# Changing a minibinder against a Coxiella glycine cleavage system H protein

The target is the glycine cleavage system H protein from an unclassified Coxiella.

Target sequence: MKRWLGSLSEELRYSKSHEWIQRESNGIFTVGITDFAQEQMGDLVYVELPDVDSRVVVNDTVAVLESVKTASDVYSPFMGKIVAINKKLQEDPSLISRSPYGEGWIYRIKADNENEFDKLLSSESYKILTKI

Starting binder: MIEELIELVRENFDEILEFLRENGVEIESSGDDVRMSFVAETDEYLLYRVVIDGKKFHLRYNLETDEVYFRYQSKQLKIR

Modelled complex:
Amino acid sequence: MKRWLGSLSEELRYSKSHEWIQRESNGIFTVGITDFAQEQMGDLVYVELPDVDSRVVVNDTVAVLESVKTASDVYSPFMGKIVAINKKLQEDPSLISRSPYGEGWIYRIKADNENEFDKLLSSESYKILTKI
Amino acid sequence: MIEELIELVRENFDEILEFLRENGVEIESSGDDVRMSFVAETDEYLLYRVVIDGKKFHLRYNLETDEVYFRYQSKQLKIR
């Protein structure tokens, strides 16, 4: 995925379940987990990625992160279709820990209604959520 | 070890179906279609993928305790 218009028009939004969401183009969004979430998981050993072209609704589990001691669900912020997965995570789940906002992206989704992005938490609202 | 774990899943199949039903998953299977493959190993457990009725699940085998957990997403059911 490339950013043709540069990063000035992009901003991250967040979910209460600790996903970050980045707008790409054509109603496509990149999703991963925040540094806050990955710090609470410990060492990741496996990522169960979704099937490309599968459809999801809001709060469906899209991916599962397996750590040494526990597993965590990664949820969908939108109703839509999975259009890409980060296959590098199949060989190196630690990318999520080392680069949660960059190389550690998990999946991309084509949202049925891209305006739902504006309803997600801003970084300021998310900071408030993680302080308490 | 996989054949032993498949048999363990089949031996506990009614309990697994109830666990899945409680979590909103409906399975049309007698257990004969259970397939399993190795996924990963840590110092603490082995992780397997389990496929039943075309749906994906996991199984954790705890290396220290010999306990076995059937897993759906982040939830689990102890079956040994």

Every structure and effect here is computed rather than measured, resting on how a structure prediction model builds and rates the interface.

## The binder's strands and the loop at position 74

What happens when binder tyrosine 45 changes to aspartate, arginine 49 to glutamate and histidine 58 to serine? Tyr45 touches target Val68 and hydrogen bonds to the Ser67 backbone, while Arg49 and His58 both engage target Tyr46 and Glu48. The variant ranks worse than the start, which remains the working design, and cannot be placed reliably on the target. Turning Arg49's salt bridge with target Glu48 into a meeting of like charges may contribute.

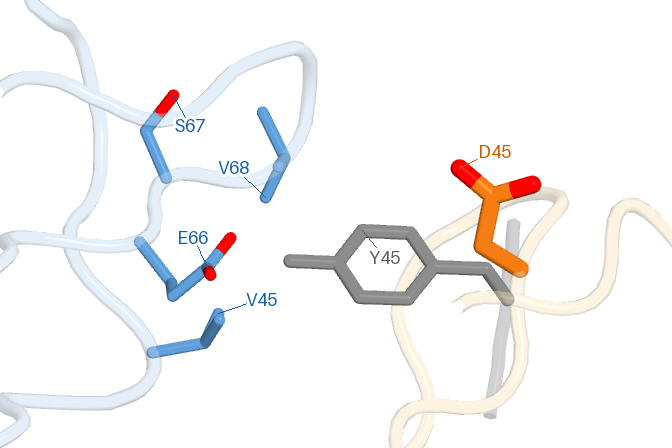
Binder tyrosine 45 (gray) to aspartate (orange), with target Val45, Glu66, Ser67 and Val68 in blue. The close-ups each come from a single predicted structure, whose polar contacts are dashed; only those that persist from model to model count as bonds in the text.

Does changing binder valine 39 to isoleucine matter? Val39, on the first strand, rests against target Tyr46. The ranking is about the same, so the working design keeps valine. Isoleucine meets the same ring, suggesting that an extra carbon fits but adds little alone.

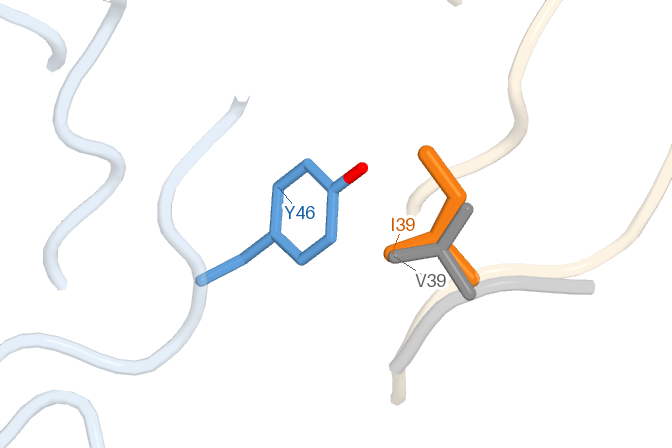
Binder valine 39 to isoleucine, beside target Tyr46.

What about binder serine 74 to aspartate? This loop serine lies against target Ala71 and Ser72 and hydrogen bonds to Asp73 through both backbone and side chain. The variant is predicted to bind more weakly. No dependable arrangement of the complex emerges, perhaps because aspartate is larger and brings a negative charge next to target Asp73.

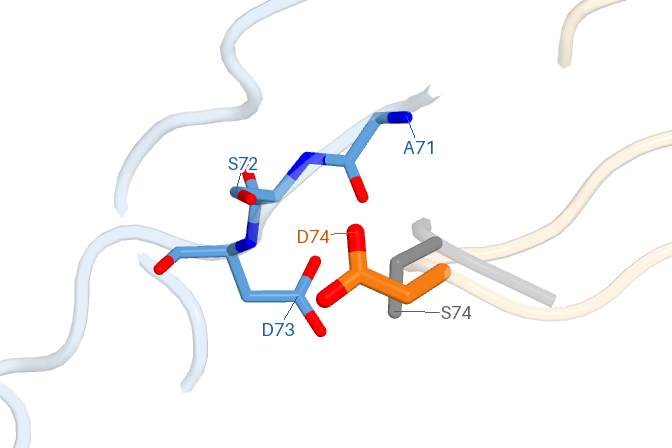
Binder serine 74 to aspartate, laid onto the earlier pose near target Ala71, Ser72 and Asp73.

How does the binder fare with arginine 60 changed to glycine and serine 74 to histidine? Arg60, on the third strand, forms a salt bridge with target Glu66 and hydrogen bonds to the backbone of Ser67 and Thr70; Ser74 holds target Asp73. The calculation disfavors the pair and leaves the binder's position uncertain. Histidine may crowd the loop and glycine may loosen the strand, but this trial cannot separate them.

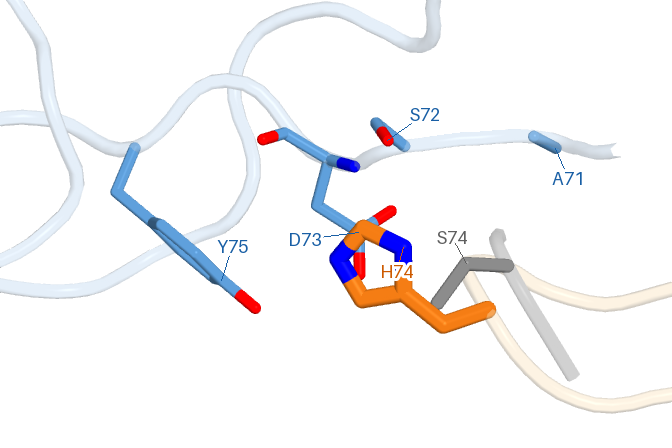
Binder serine 74 to histidine, overlaid on the earlier pose with target Ala71, Ser72, Asp73 and Tyr75.

## Around target Val68 and Thr61

What follows from changing binder tyrosine 45 to tryptophan? From the second strand, the tyrosine reaches target Val68 and the Ser67 backbone. This variant is predicted to bind more tightly and becomes the working design. Trp45 covers both target Val45 and Val68 and hydrogen bonds to the Val68 backbone, so the broader ring probably suits this nonpolar patch. Binder Ala40 also gains contact with target Tyr46, while binder Glu44 slips away from target Val68 and binder Arg60 loses its bond to target Thr70.

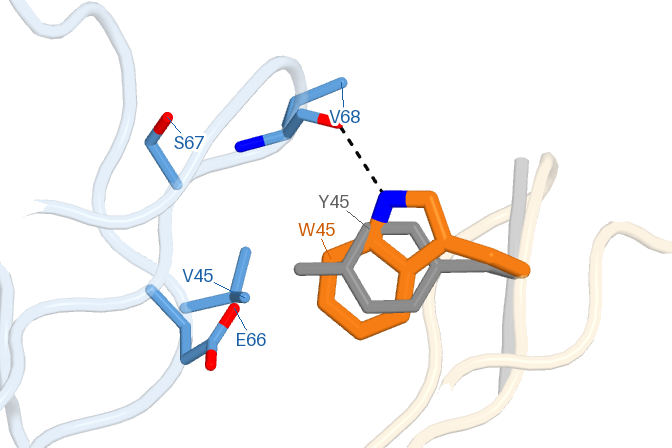
Binder tyrosine 45 to tryptophan, among target Val45, Glu66, Ser67 and Val68.

And if binder glutamine 73 changes to histidine and glutamine 76 to proline? Gln73 touches and hydrogen bonds to target Thr61, whereas Gln76, on the fifth strand, has no lasting target contact. The pair ranks far better, and both changes enter the working design. His73 still touches target Thr61, without the hydrogen bond, and Pro76 finds no regular partner. These contacts do not explain the gain; proline might restrain the nearby loop, but neither change is tested alone.

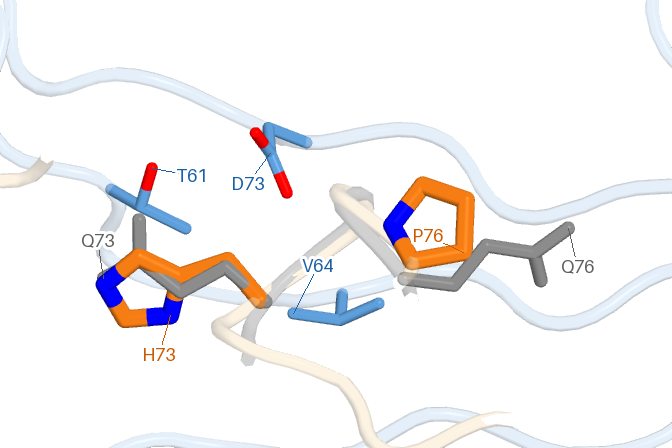
Binder glutamine 73 to histidine and glutamine 76 to proline, with target Thr61, Val64 and Asp73.

## Target Tyr46 and the acidic side chains

What is the effect of changing binder alanine 40 to aspartate and arginine 49 to glutamate? Ala40 touches target Tyr46, and Arg49 hydrogen bonds to that tyrosine while pairing with target Glu48. The predicted effect is strongly negative, with no trustworthy placement of the binder. Two new acids probably sit poorly beside an aromatic ring and a glutamate.

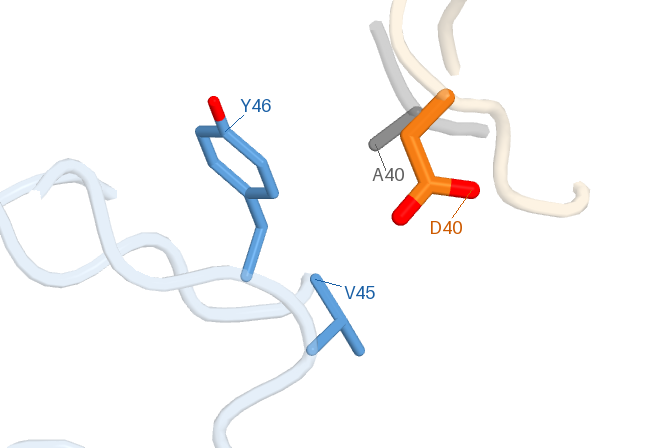
Binder alanine 40 to aspartate, near target Val45 and Tyr46.

How does binder serine 74 to asparagine compare? Serine fits against target Ala71 and Ser72, its hydroxyl bonded to target Asp73. The variant ranks far worse. Asn74 keeps the backbone bond to target Asp73 but loses the side-chain bond and the contact with target Ser72. New contacts at binder Thr42 and His73 do not compensate. Since asparagine is neutral, size is a likelier problem than charge.

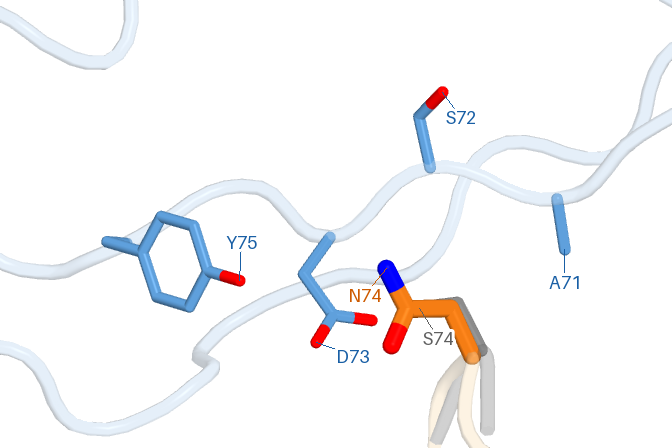
Binder serine 74 to asparagine, alongside target Ala71, Ser72, Asp73 and Tyr75.

What if binder tryptophan 45 changes to histidine, lysine 56 to histidine and arginine 71 to asparagine? Trp45 spans target Val45 and Val68, while Lys56 and Arg71 form salt bridges with target Asp51 and Glu66, respectively. Binding is predicted to be much weaker, and the complex is too uncertain for contacts to be read. The smaller ring and the loss of positive charge could each contribute.

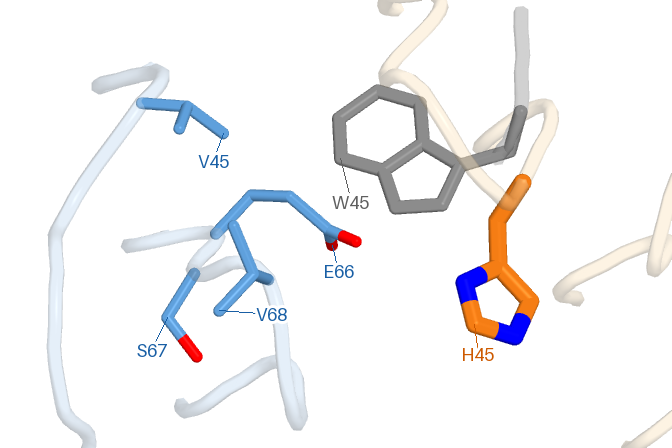
Binder tryptophan 45 to histidine, with target Val45, Glu66, Ser67 and Val68.

Where does changing binder leucine 47 to isoleucine and histidine 73 to arginine lead? Leu47 lies against target Tyr46 and Glu66, and His73 against target Thr61. The combination is computed to be highly unfavorable. Ile47 loses target Tyr46, and binder Trp45 loses its hold on both target valines, although Arg73 adds target Val64 and other contacts appear. Isoleucine branches close to the backbone and may disturb the second strand's fit, but the arginine could also be responsible.

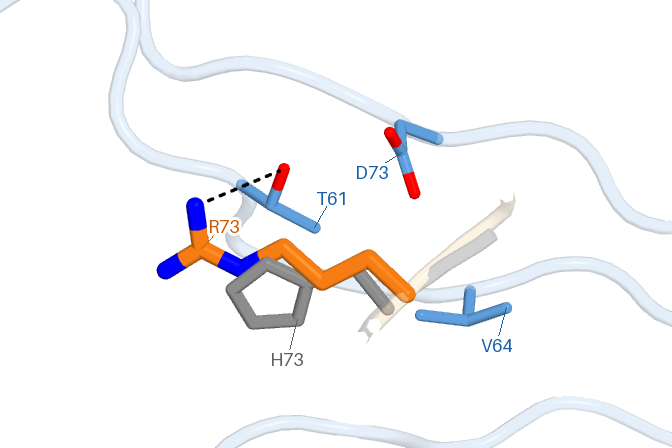
Binder histidine 73 to arginine, near target Thr61, Val64 and Asp73.

## Along the target from Val64 to Asp73

What does changing binder serine 74 to alanine do? It removes the hydroxyl that bonds to target Asp73. The ranking hardly moves, and serine stays in the working design. Ala74 preserves the contacts with target Ala71 and Ser72 and the backbone bond to Asp73, which suggests that a compact fit matters more than the hydroxyl.

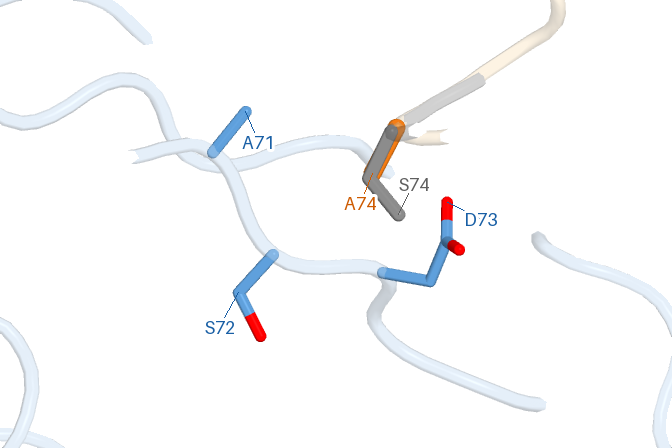
Binder serine 74 to alanine, beside target Ala71, Ser72 and Asp73.

How do binder valine 39 to leucine, histidine 58 to phenylalanine and arginine 60 to asparagine act together? In the working design, Val39 touches target Tyr46, His58 hydrogen bonds to target Glu48, and Arg60 engages target Glu66, Ser67 and, once again, Thr70. The predicted effect is roughly neutral, and the changes are not kept.

Leu39 stays on target Tyr46, Phe58 lies against target Glu48 and Val64, and Asn60 has no stable partner. Binder Lys56 loses its salt bridge, while binder Thr42 and His73 gain contacts. Added nonpolar contact may offset the lost polar bonds, so Arg60 appears replaceable in this setting.

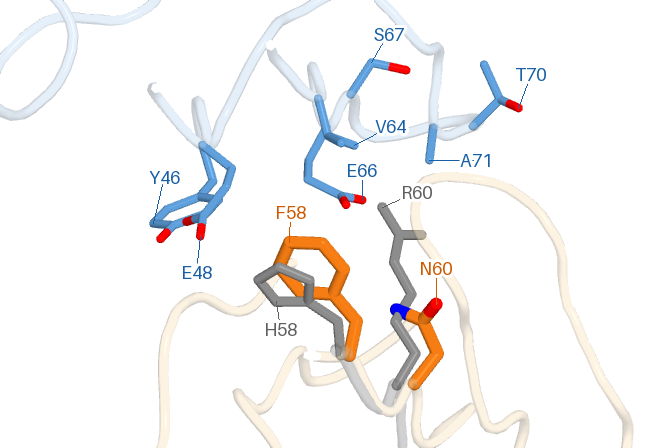
Binder histidine 58 to phenylalanine and arginine 60 to asparagine, with target residues including Glu48, Val64 and Glu66.

What comes of changing binder tryptophan 45 to tyrosine, lysine 56 to isoleucine and arginine 60 to valine? Trp45 covers target Val45 and Val68, and the two basic residues pair with target Asp51 and Glu66. The calculation strongly disfavors this variant and settles on no reliable pose. Undoing the earlier tryptophan change probably costs something, and nonpolar side chains facing target acids may add to that.

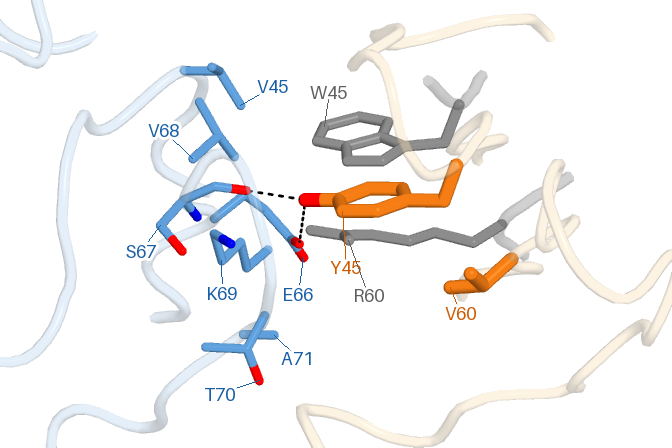
Binder tryptophan 45 to tyrosine and arginine 60 to valine, with target Val45 and Glu66 through Ala71.

What about binder leucine 47 to tyrosine, arginine 49 to lysine and arginine 60 to glutamine? Leu47 contacts target Tyr46 and Glu66, while the arginines form salt bridges with target Glu48 and Glu66. This design is predicted to bind far more weakly. Tyr47 keeps leucine's partners, but Lys49 makes no consistent contact and Gln60 only grazes target Glu66. Binder His58 gains a hydrogen bond to target Tyr46, while Trp45 loses its target contacts. As with isoleucine, replacing Leu47 may dislodge the neighboring tryptophan, though neither trial isolates that change.

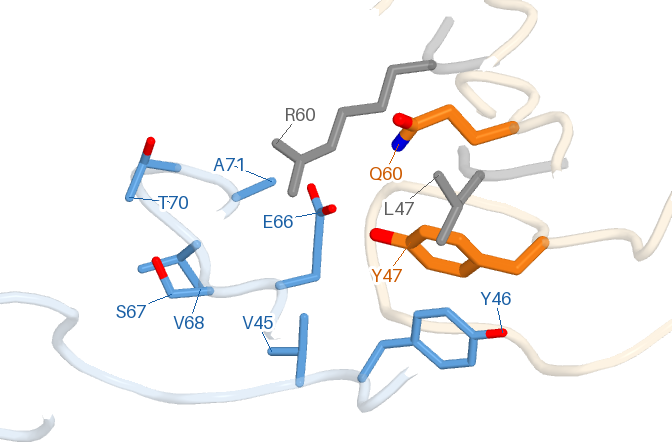
Binder arginine 60 to glutamine and leucine 47 to tyrosine, with target residues including Tyr46, Glu66 and Ser67.

## The first strand and the loops

How does the binder respond to changing threonine 42 to phenylalanine and serine 74 to phenylalanine? Thr42 touches target Val45, and Ser74 sits along target Ala71 to Asp73. The variant ranks far worse, and its position on the target is unresolved. A bulky ring at binder position 74 probably does not fit, while the part played by Phe42 is unknown.

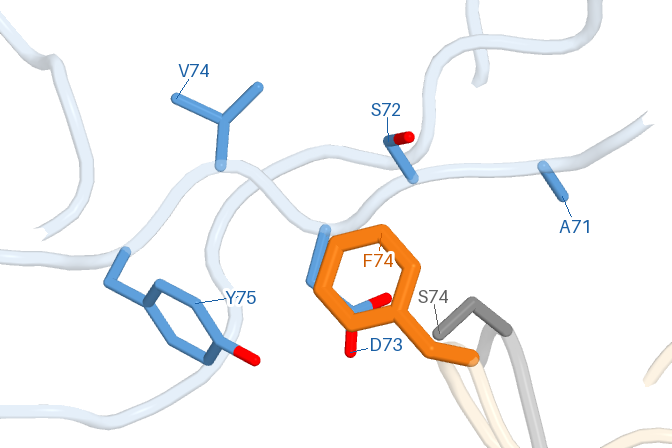
Binder serine 74 to phenylalanine, placed on the earlier pose beside target Ala71 through Tyr75.

Does changing binder histidine 73 to leucine make a difference? The histidine rests on target Thr61. The change is computed to be unfavorable. Leu73 reaches target Val64 as well as Thr61, but binder His58 loses its hydrogen bond to target Glu48. Histidine's flat ring may suit the loop better; touching more of the target does not in itself improve the prediction.

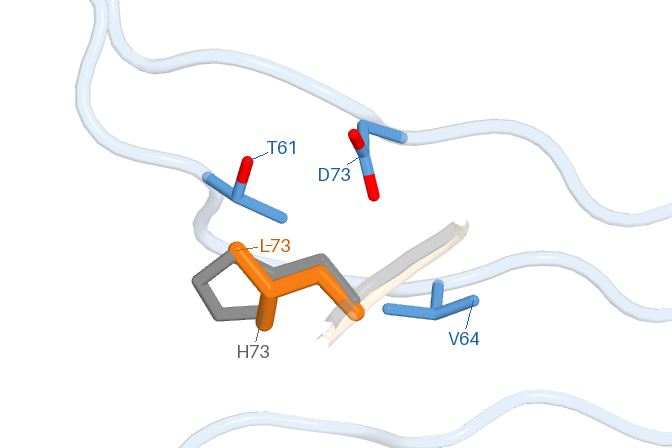
Binder histidine 73 to leucine, with target Thr61, Val64 and Asp73.

What happens on changing binder serine 74 to glycine? This removes the side chain that nestles by target Ala71, Ser72 and Asp73. The predicted effect is large and negative, and no convincing pose is found. Because alanine is tolerated, the likely cause is the loss of the remaining side-chain carbon, which could reduce contact and make the loop too flexible.

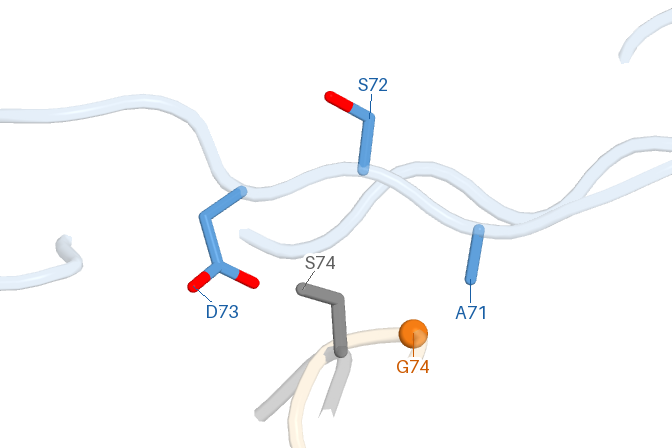
Binder serine 74 to glycine, near target Ala71, Ser72 and Asp73.

And what of binder valine 39 to isoleucine, alanine 40 to valine and glutamate 44 to glutamine? Val39 and Ala40 both touch target Tyr46, while Glu44, in a loop, only brushes target Val68. The calculation favors the set, and all three join the working design. The new residues keep the same partners, so contacts alone do not explain the gain. Fuller cover of target Tyr46 or less negative charge near an acidic surface may help. Ile39 alone made little difference earlier, which hints at the other changes or the combination.

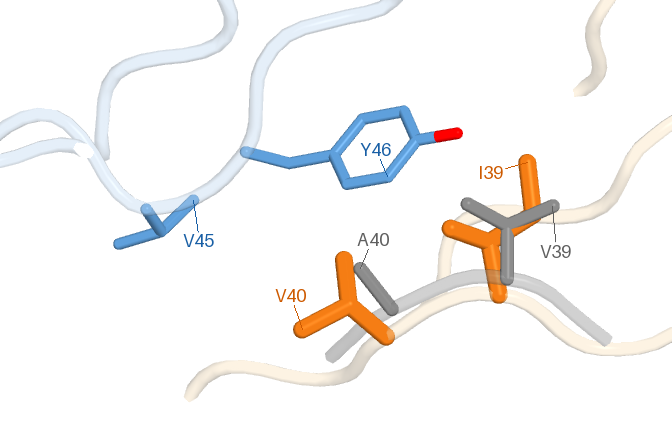
Binder alanine 40 to valine and valine 39 to isoleucine, beside target Val45 and Tyr46.

## The whole interface

The best design carries Ile39, Val40, Gln44, Trp45, His73 and Pro76. It ranks far better than the start, and its interface is predicted with confidence.

Final binder: MIEELIELVRENFDEILEFLRENGVEIESSGDDVRMSFIVETDQWLLYRVVIDGKKFHLRYNLETDEVYFRYHSKPLKIR

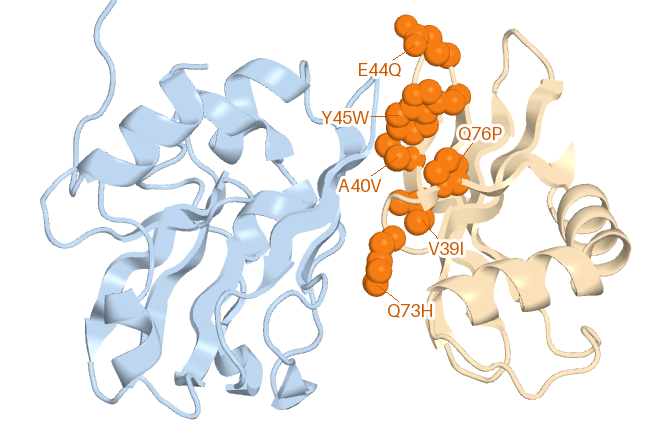
The final complex, with the target pale blue, the binder pale orange and side chains that differ from the start as orange spheres.

The predictions favor a binder that covers the target's Val45, Tyr46 and Val68 with largely nonpolar side chains: isoleucine and valine at binder positions 39 and 40, threonine at 42, tryptophan at 45 and leucine at 47. Of these, tryptophan has the clearest support, as the only improvement made by a single change.

Around that patch, binder Arg49 pairs with target Glu48, Lys56 with target Asp51, and Arg60 and Arg71 with target Glu66, while His58 hydrogen bonds to target Glu48. Most trials removing these positive charges rank worse, although all involve several changes and one without Arg60 holds level. In the binder loop facing target Thr61 and Asp73, the predictions favor histidine at 73, together with nearby proline at 76, and serine or alanine at 74.

The calculations argue against glycine or anything larger than serine at binder position 74, acidic residues facing the target's acids, and combinations that pull binder Trp45 off the target's valines.